Scientist: The target is DivIVA from Streptococcus suis: MRKSLFGYHSRDVDQQVEMLEKEVRELRRQCLEQEGLISDLKEQLRRAKMEEDLIKEAIVDAKHLSKRLVQEAKEQATEIIYDAEKQITDQFDQFDRTMTTLNGLKDKVLAQKDDLTKELNDTLDRYKRVINEEDSQNFQLIDEAMEDTIQQSEEIVKASKQVIFLPKVKDDHDEVAILGVDDDIPVYSFQ

The starting minibinder is: SEKEEFIKALDNHIENYEQTIKVAEEAMKSPQATEEQRKKLEELAKLLKDSIENLKKIKEALKS

Predicted starting complex, target first:
């Protein structure tokens, strides 16, 4: 700007005022445009934030669902193991009842050994008295069969006692107890 | 008759042996039975069956 005394300076001022007014109008137009852009960006940010919050909520829900599914799977596995252990215990109890019944029948066989032996010998002696007059060959066959039966009764007693004295395996129950390791399943986490 | 009483006694022994065989065979079928237990139960059942056969021979010979 040239400084001039009076008139010259006054006309330059008027032109500068007009230029400044034009600049102010353009700056106001740009401010309105920028205010519009800021409003649009704030709306985009609000929508992005809302979308981000929905995603975070979905991730939290998925995490809770995953933990519930793992817990339910552990509970089902525990129930299956418990049911299997009970079934094995019930089968073992049934076998024990069968062996107890067999032991009672064995005691009956043991008690009958002496009675059977006596009955066979007494009958053989009476049969000898009758048969010695008529048929010695049939007597030999009966005598052999009776003697074999007496010897068999002794073997049956021995075999029956061996069934009772067989060691009962308790390891089946102990082996089932080894199966329950629940903590090895990794926890899935999105943290 | 003494003969008839003795034959009835033999039949009672046979029936007791047959019942013992049935329970032994049931025990052998159990999943809880060990192989050693099955072997001993099978041996017992065989001895009882052989004895039943001889008792039946005695009974048949007495009837003839």
């Amino acid at each position: 700007m040239r400084k001039s005394l009076f008139g010259y300076h006054s006309r330059d001022v008027d032109q500068q005022v007009e230029m400044l007014e034009k600049e102010v109008r353009e700056l106001r137009r740009q401010c309105l445009e920028q205010e519009g852009l800021i409003s649009d960006l704030k709306e985009q940010l609000r929508r992005a934030k809302m979308e981000e919050d929905l995603i975070k909520e979905a991730i939290v829900d998925a995490k809770h669902l995953s933990k519930r599914l793992v817990q339910e799977a552990k509970e089902q596995a525990t129930e299956i193991i418990y049911d299997a252990e009970k079934q094995i215990t019930d089968q073992f109890d049934q076998f024990d009842r069968t062996m107890t019944t067999l032991n009672g029948l064995k005691d009956k066989v043991l008690a009958q050994k002496d009675d059977l032996t006596k009955e066979l010998n007494d009958t053989l002696d009476r049969y000898k008295r009758v048969i010695n007059e008529e048929d010695s060959q049939n007597f030999q066959l009966i005598d052999e069969a009776m003697e074999d039966t007496i010897q068999q009764s002794e073997e049956i007693v021995k075999a029956s006692k061996q069934v009772i004295f067989l060691p009962k395996v308790k390891d089946d129950h102990d082996e089932v107890a080894i199966l329950g390791v629940d903590d090895d399943i990794p926890v899935y986490s999105f943290q | 008759s003494e003969k008839e009483e003795f034959i009835k006694a033999l039949d009672n022994h046979i029936e007791n042996y047959e019942q013992t065989i049935k329970v032994a065979e049931e025990a052998m079928k159990s999943p809880q039975a060990t192989e050693e237990q099955r072997k001993k139960l099978e041996e017992l059942a065989k001895l009882l069956k052989d004895s039943i056969e001889n008792l039946k021979k005695i009974k048949e010979a007495l009837k003839s």

Everything we say about structures and binding comes from computed predictions, not measurements.

The first mutant changes the binder's N to R at position 12 and A to L at position 61. What happens?

Colleague: N12 is in the first helix and A61 in the second, but the starting design has no reliable placement from which to read their contacts. The pair is predicted to boost binding and becomes the running best. L61 rests against the target's L141 and I142, while R12 just grazes target E119. The larger leucine plausibly anchors the helix on a hydrophobic patch, though the edits' effects can't be separated.

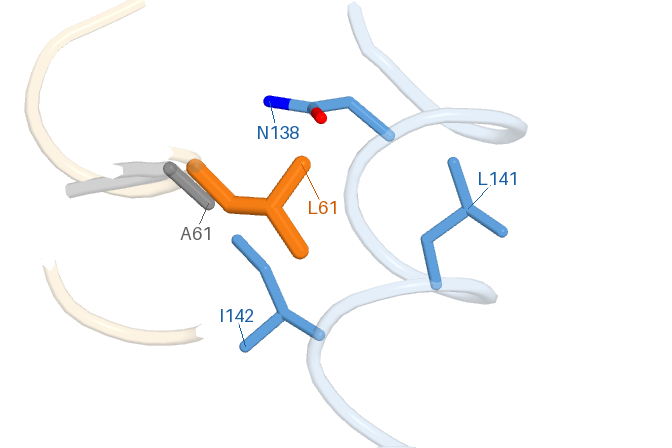
A to L at position 61, with the old side chain in gray, the new one in orange and target N138, L141 and I142 in blue. Throughout, dashed lines are the polar contacts of just the one model drawn; the description keeps to bonds found in a majority of the models.

Scientist: What about A to R at position 9, with R to K at position 12?

Colleague: Both old residues brush target E119 from the first helix. Predicted affinity is about the same, so the running best stays. R9 forms a salt bridge with E119, while K12 has no lasting contact. Moving the positive partner for this glutamate seems an even trade.

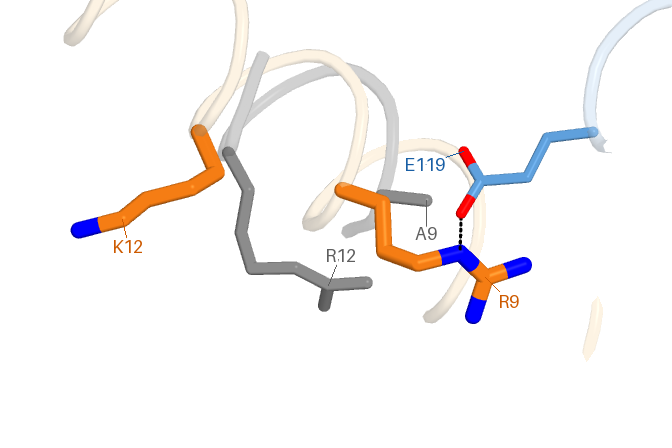
A to R at position 9 and R to K at position 12, beside target E119.

Scientist: And L to N at position 44?

Colleague: L44, in the second helix, lies against target A159 and S160. Predicted affinity decreases sharply, and the mutant can't be placed reliably. Asparagine is polar and a poorer helix former, so it probably weakens both the packing and the helix. Leucine stays.

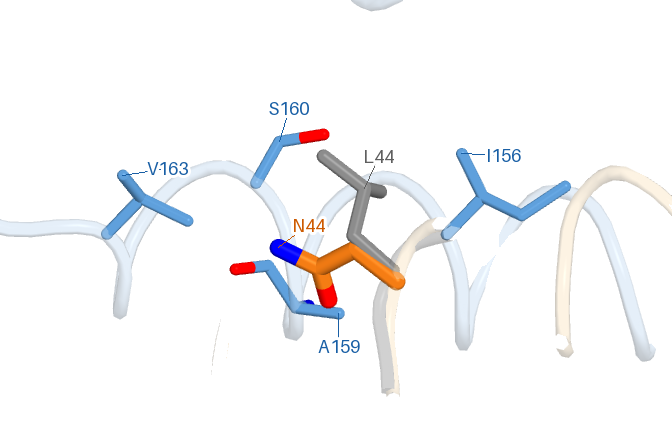
L to N at position 44, laid onto the earlier design's pose, with target I156, A159, S160 and V163.

Scientist: Along that helix, what of L to I at position 47 and L to R at position 48?

Colleague: Both leucines touch target I156, and L47 also meets target E155. The pair is predicted to diminish binding greatly and is dropped. No dependable pose remains. A charge beside a hydrophobic patch is a likely cause, but isoleucine, which branches near the backbone, may also fit poorly.

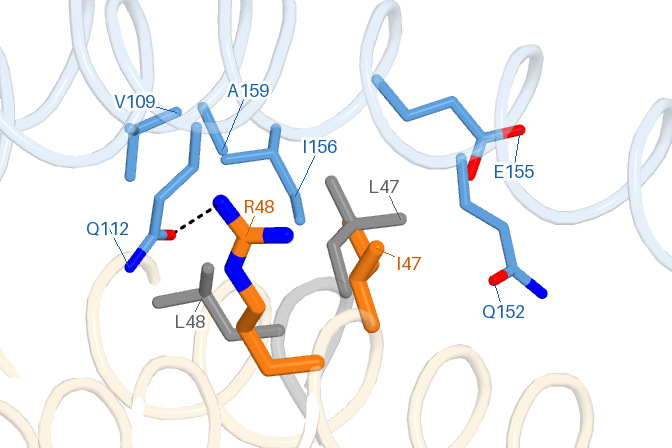
L to I at position 47 and L to R at position 48, with target residues including E155 and I156.

Scientist: How does F to L at position 6 fare, together with E to N at position 43?

Colleague: F6, in the first helix, nestles among target E119, L120, T123 and M146. E43, in the second, has no regular partner on the target. Predicted affinity decreases, so neither edit is kept. The pose becomes uncertain, and either altered packing at position 6 or a less stable helix at 43 could be responsible.

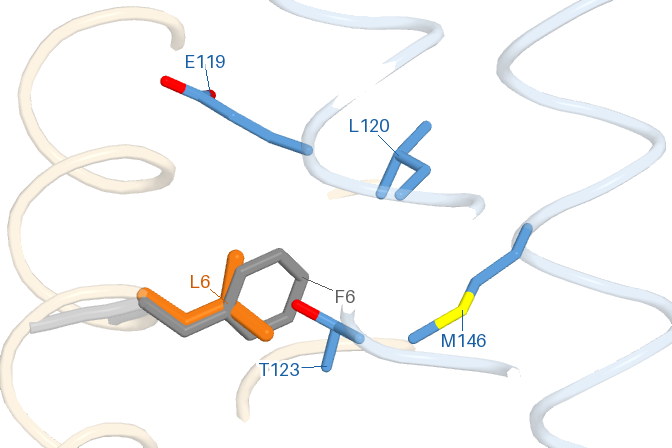
F to L at position 6, laid onto the earlier design's pose, with target E119, L120, T123 and M146.

Scientist: Next is T to D at position 20, with Q to F at position 32.

Colleague: T20, in the first helix, touches target L105. Q32, in the loop, hydrogen bonds to target Q91 and lies against F92 and F95. Predicted affinity increases greatly, making this the running best. D20 keeps the L105 contact and adds a salt bridge to target K108 and a hydrogen bond to Q112. F32 covers target Q91, Q94 and F95. Charge pairing and aromatic packing may both help, and neither edit can claim the gain alone.

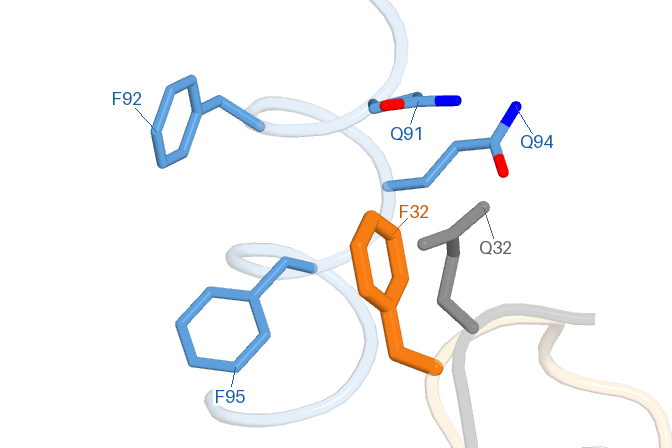
Q to F at position 32, with target Q91, F92, Q94 and F95.

Scientist: What follows from E to Y at position 2 and L to W at position 48?

Colleague: E2, early in the first helix, forms a salt bridge with target R126, and L48 touches target I156. This mutant is predicted to diminish binding and is set aside. Y2 and W48 meet the same partners, but the salt bridge is gone. That loss may matter, or the bulky tryptophan may shift the binder, since several first-helix contacts rearrange.

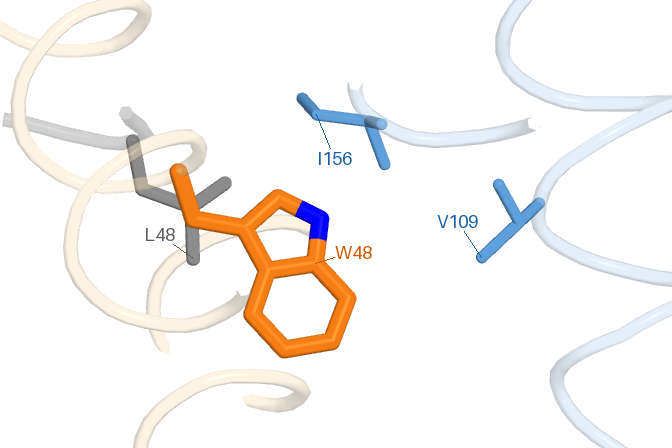
L to W at position 48, with target V109 and I156.

Scientist: And F to V at position 6, with P to R at position 31?

Colleague: F6 spans target E119, L120, T123 and M146, while the loop's P31 skims target Q94. Predicted affinity hardly moves, and the running best stands. V6 retains only T123, and R31 hydrogen bonds to Q94. The new bond may offset lost packing, or the ring may matter less than its contacts suggest.

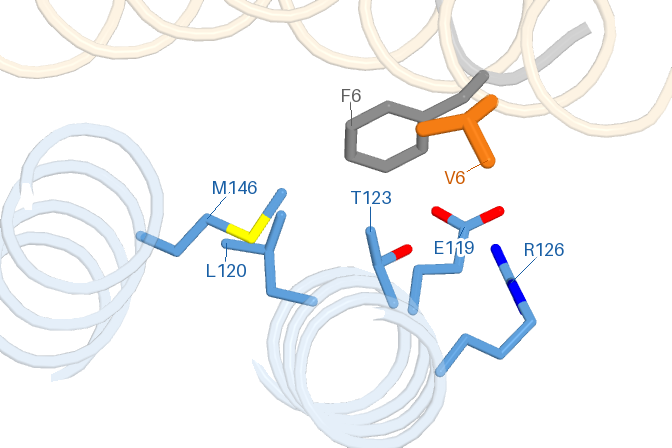
F to V at position 6, with target E119, L120, T123, R126 and M146.

Scientist: What does L to F at position 41 do?

Colleague: L41, in the second helix, sits against target V163. The edit is predicted to diminish binding severely, so leucine stays. F41 keeps V163 and also reaches target L102, so its contacts don't explain the drop. Perhaps the rigid ring crowds its surroundings.

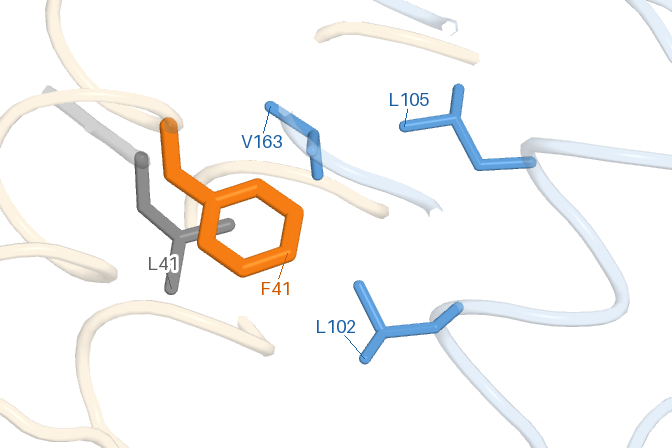
L to F at position 41, with target L102, L105 and V163.

Scientist: How about H to Y at position 13?

Colleague: From the first helix, H13 touches target D115 and L116 and hydrogen bonds to E119. Predicted binding is essentially unchanged, and the edit isn't adopted. Y13 hydrogen bonds to D115 instead, while the binder's R12 loses the salt bridge it now has with E119. The gains and losses appear to cancel.

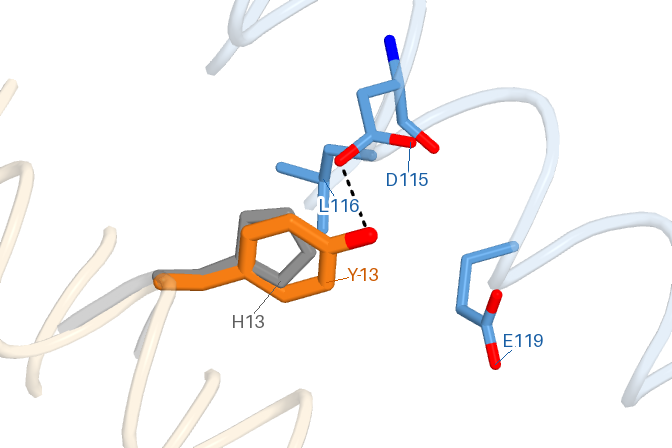
H to Y at position 13, with target D115, L116 and E119.

Scientist: Take L to V at position 44 and N to S at position 54.

Colleague: Both are in the second helix. L44 now contacts target I156, A159, S160 and V163, and N54 hydrogen bonds to target Q152. Predicted affinity decreases, so both edits are discarded. S54 preserves the hydrogen bond, but V44 reaches only A159 and S160. Lost hydrophobic packing is the likelier cause, consistent with the asparagine result at position 44.

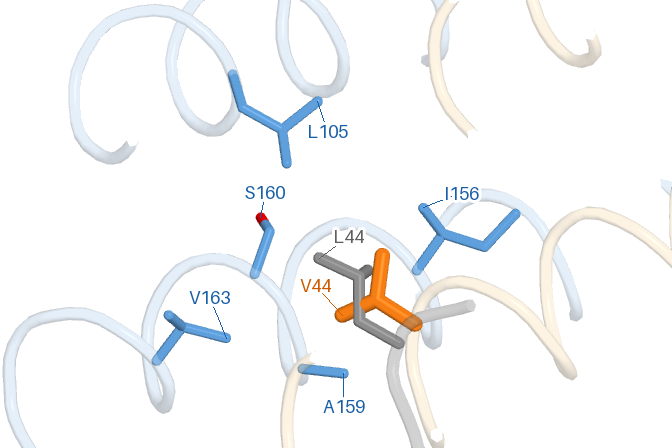
L to V at position 44, with target L105, I156, A159, S160 and V163.

Scientist: What comes of Y to K at position 17?

Colleague: Y17, in the first helix, leans on target Q112, L116 and I156. Predicted affinity stays roughly level, and the running best keeps tyrosine. K17 only brushes target L116, S153 and I156, which suggests the ring's packing is dispensable.

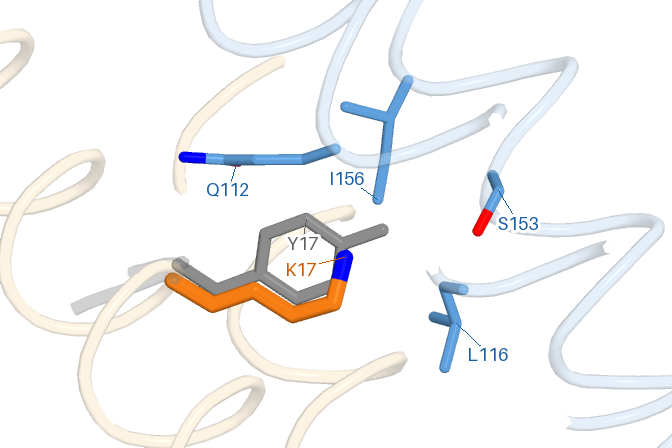
Y to K at position 17, with target Q112, L116, S153 and I156.

Scientist: And Y to F at position 17, with T to V at position 34?

Colleague: Y17 starts with those same partners, and T34, in the loop, has no consistent target contact. Predicted affinity decreases steeply, and the pair is dropped. There is no trustworthy pose to explain why. Lysine also lacks the hydroxyl and is tolerated, so suspicion falls on position 34, where threonine may cap the start of the second helix. That edit isn't tested alone, however.

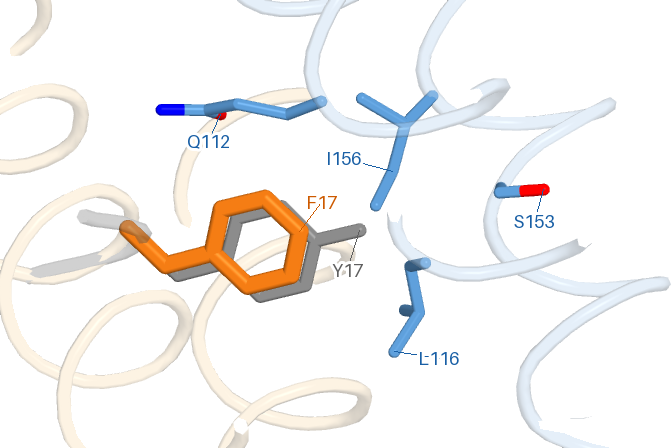
Y to F at position 17, with target Q112, L116, S153 and I156.

Scientist: What about A to K at position 27 and L to V at position 55?

Colleague: A27, in the first helix, touches target L102, and L55, in the second, touches target T149. Together the edits are predicted to diminish binding greatly, so neither carries forward. K27 finds no stable partner, V55 scarcely reaches T149, and other first-helix contacts disappear. A charge facing leucine, a shortened side chain at 55, or both may unseat the binder.

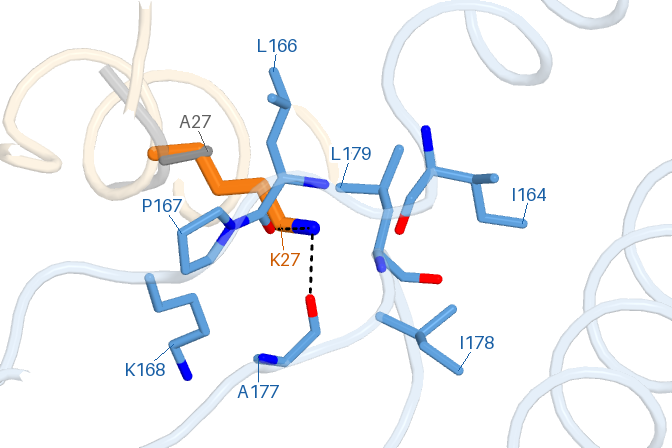
A to K at position 27, with the old binder laid onto the new pose and target residues including I164, L166, P167 and K168.

Scientist: How does E to D at position 2 turn out?

Colleague: E2 pairs with target R126. Predicted affinity shows no real change, so the running best holds. The shorter aspartate makes no steady contact, suggesting this salt bridge contributes little. That points toward tryptophan as the trouble in the earlier mutant at positions 2 and 48.

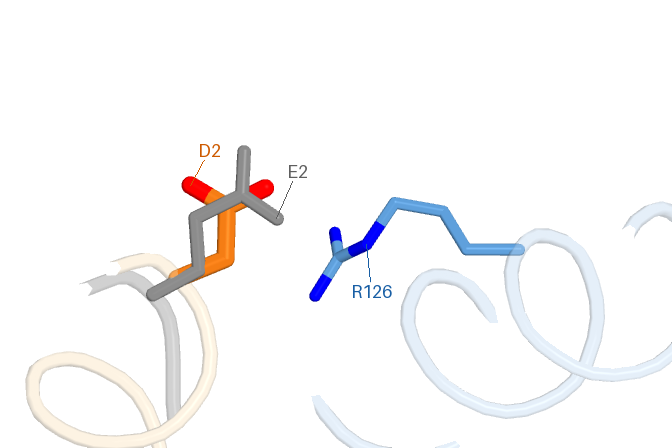
E to D at position 2, beside target R126.

Scientist: And A to L at position 27?

Colleague: A27 touches target L102. This edit is predicted to boost binding and joins the running best. L27 reaches target T101, L102 and F165, and the binder's Q37 and K40 gain hydrogen bonds to the target backbone at I164 and Q162. Leucine probably fills a hydrophobic gap between the target's helix and loop, a place that would not suit lysine.

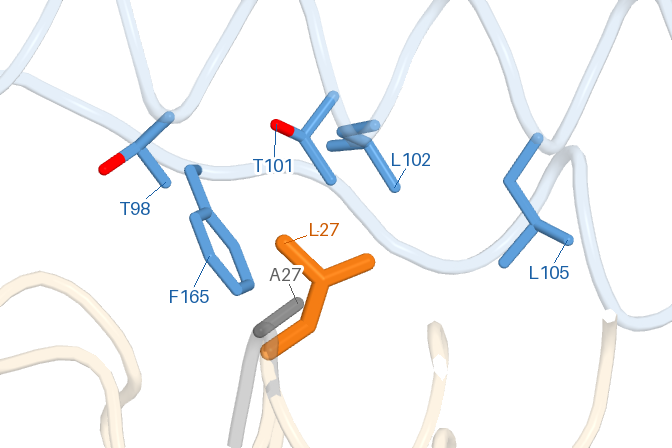
A to L at position 27, with target T98, T101, L102, L105 and F165.

Scientist: Which design is best overall?

Colleague: That one, carrying R12, D20, L27, F32 and L61. Its predicted affinity increases greatly over the start, and its interface is modelled with confidence. Its sequence is: SEKEEFIKALDRHIENYEQDIKVAEELMKSPFATEEQRKKLEELAKLLKDSIENLKKIKELLKS

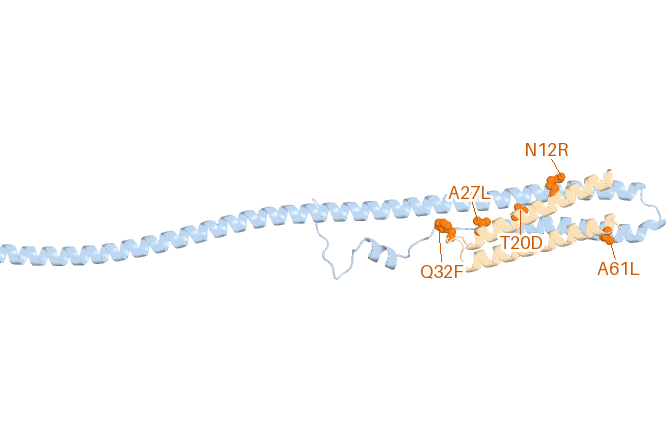
The final complex, with the target in pale blue, the binder in pale orange and side chains that differ from the start as orange spheres.

Scientist: So what does this target want from a binder?

Colleague: The predictions favor well-sized hydrophobic side chains along both helices. The clearest cases are leucines: at 27 against target L102 and F165, at 41 against target V163, and at 44 against target I156 and S160. Paired edits lend less direct support to leucines at 47 and 48 on target I156, at 55 on target T149 and at 61 on target L141 and I142, and to phenylalanine at 32 on target F95.

The favored polar contacts include aspartate at 20, facing target K108 and Q112, and the binder's R12 and H13, facing target E119. Binder positions 2, 13 and 17 each tolerate a substitution, while the evidence at 6 is mixed.

The predictions argue against a polar or shorter residue at 44 and an aromatic ring at 41. More tentatively, they disfavor positive charge at 27 or 48, extra bulk at 48, and valine in place of the loop's threonine at 34.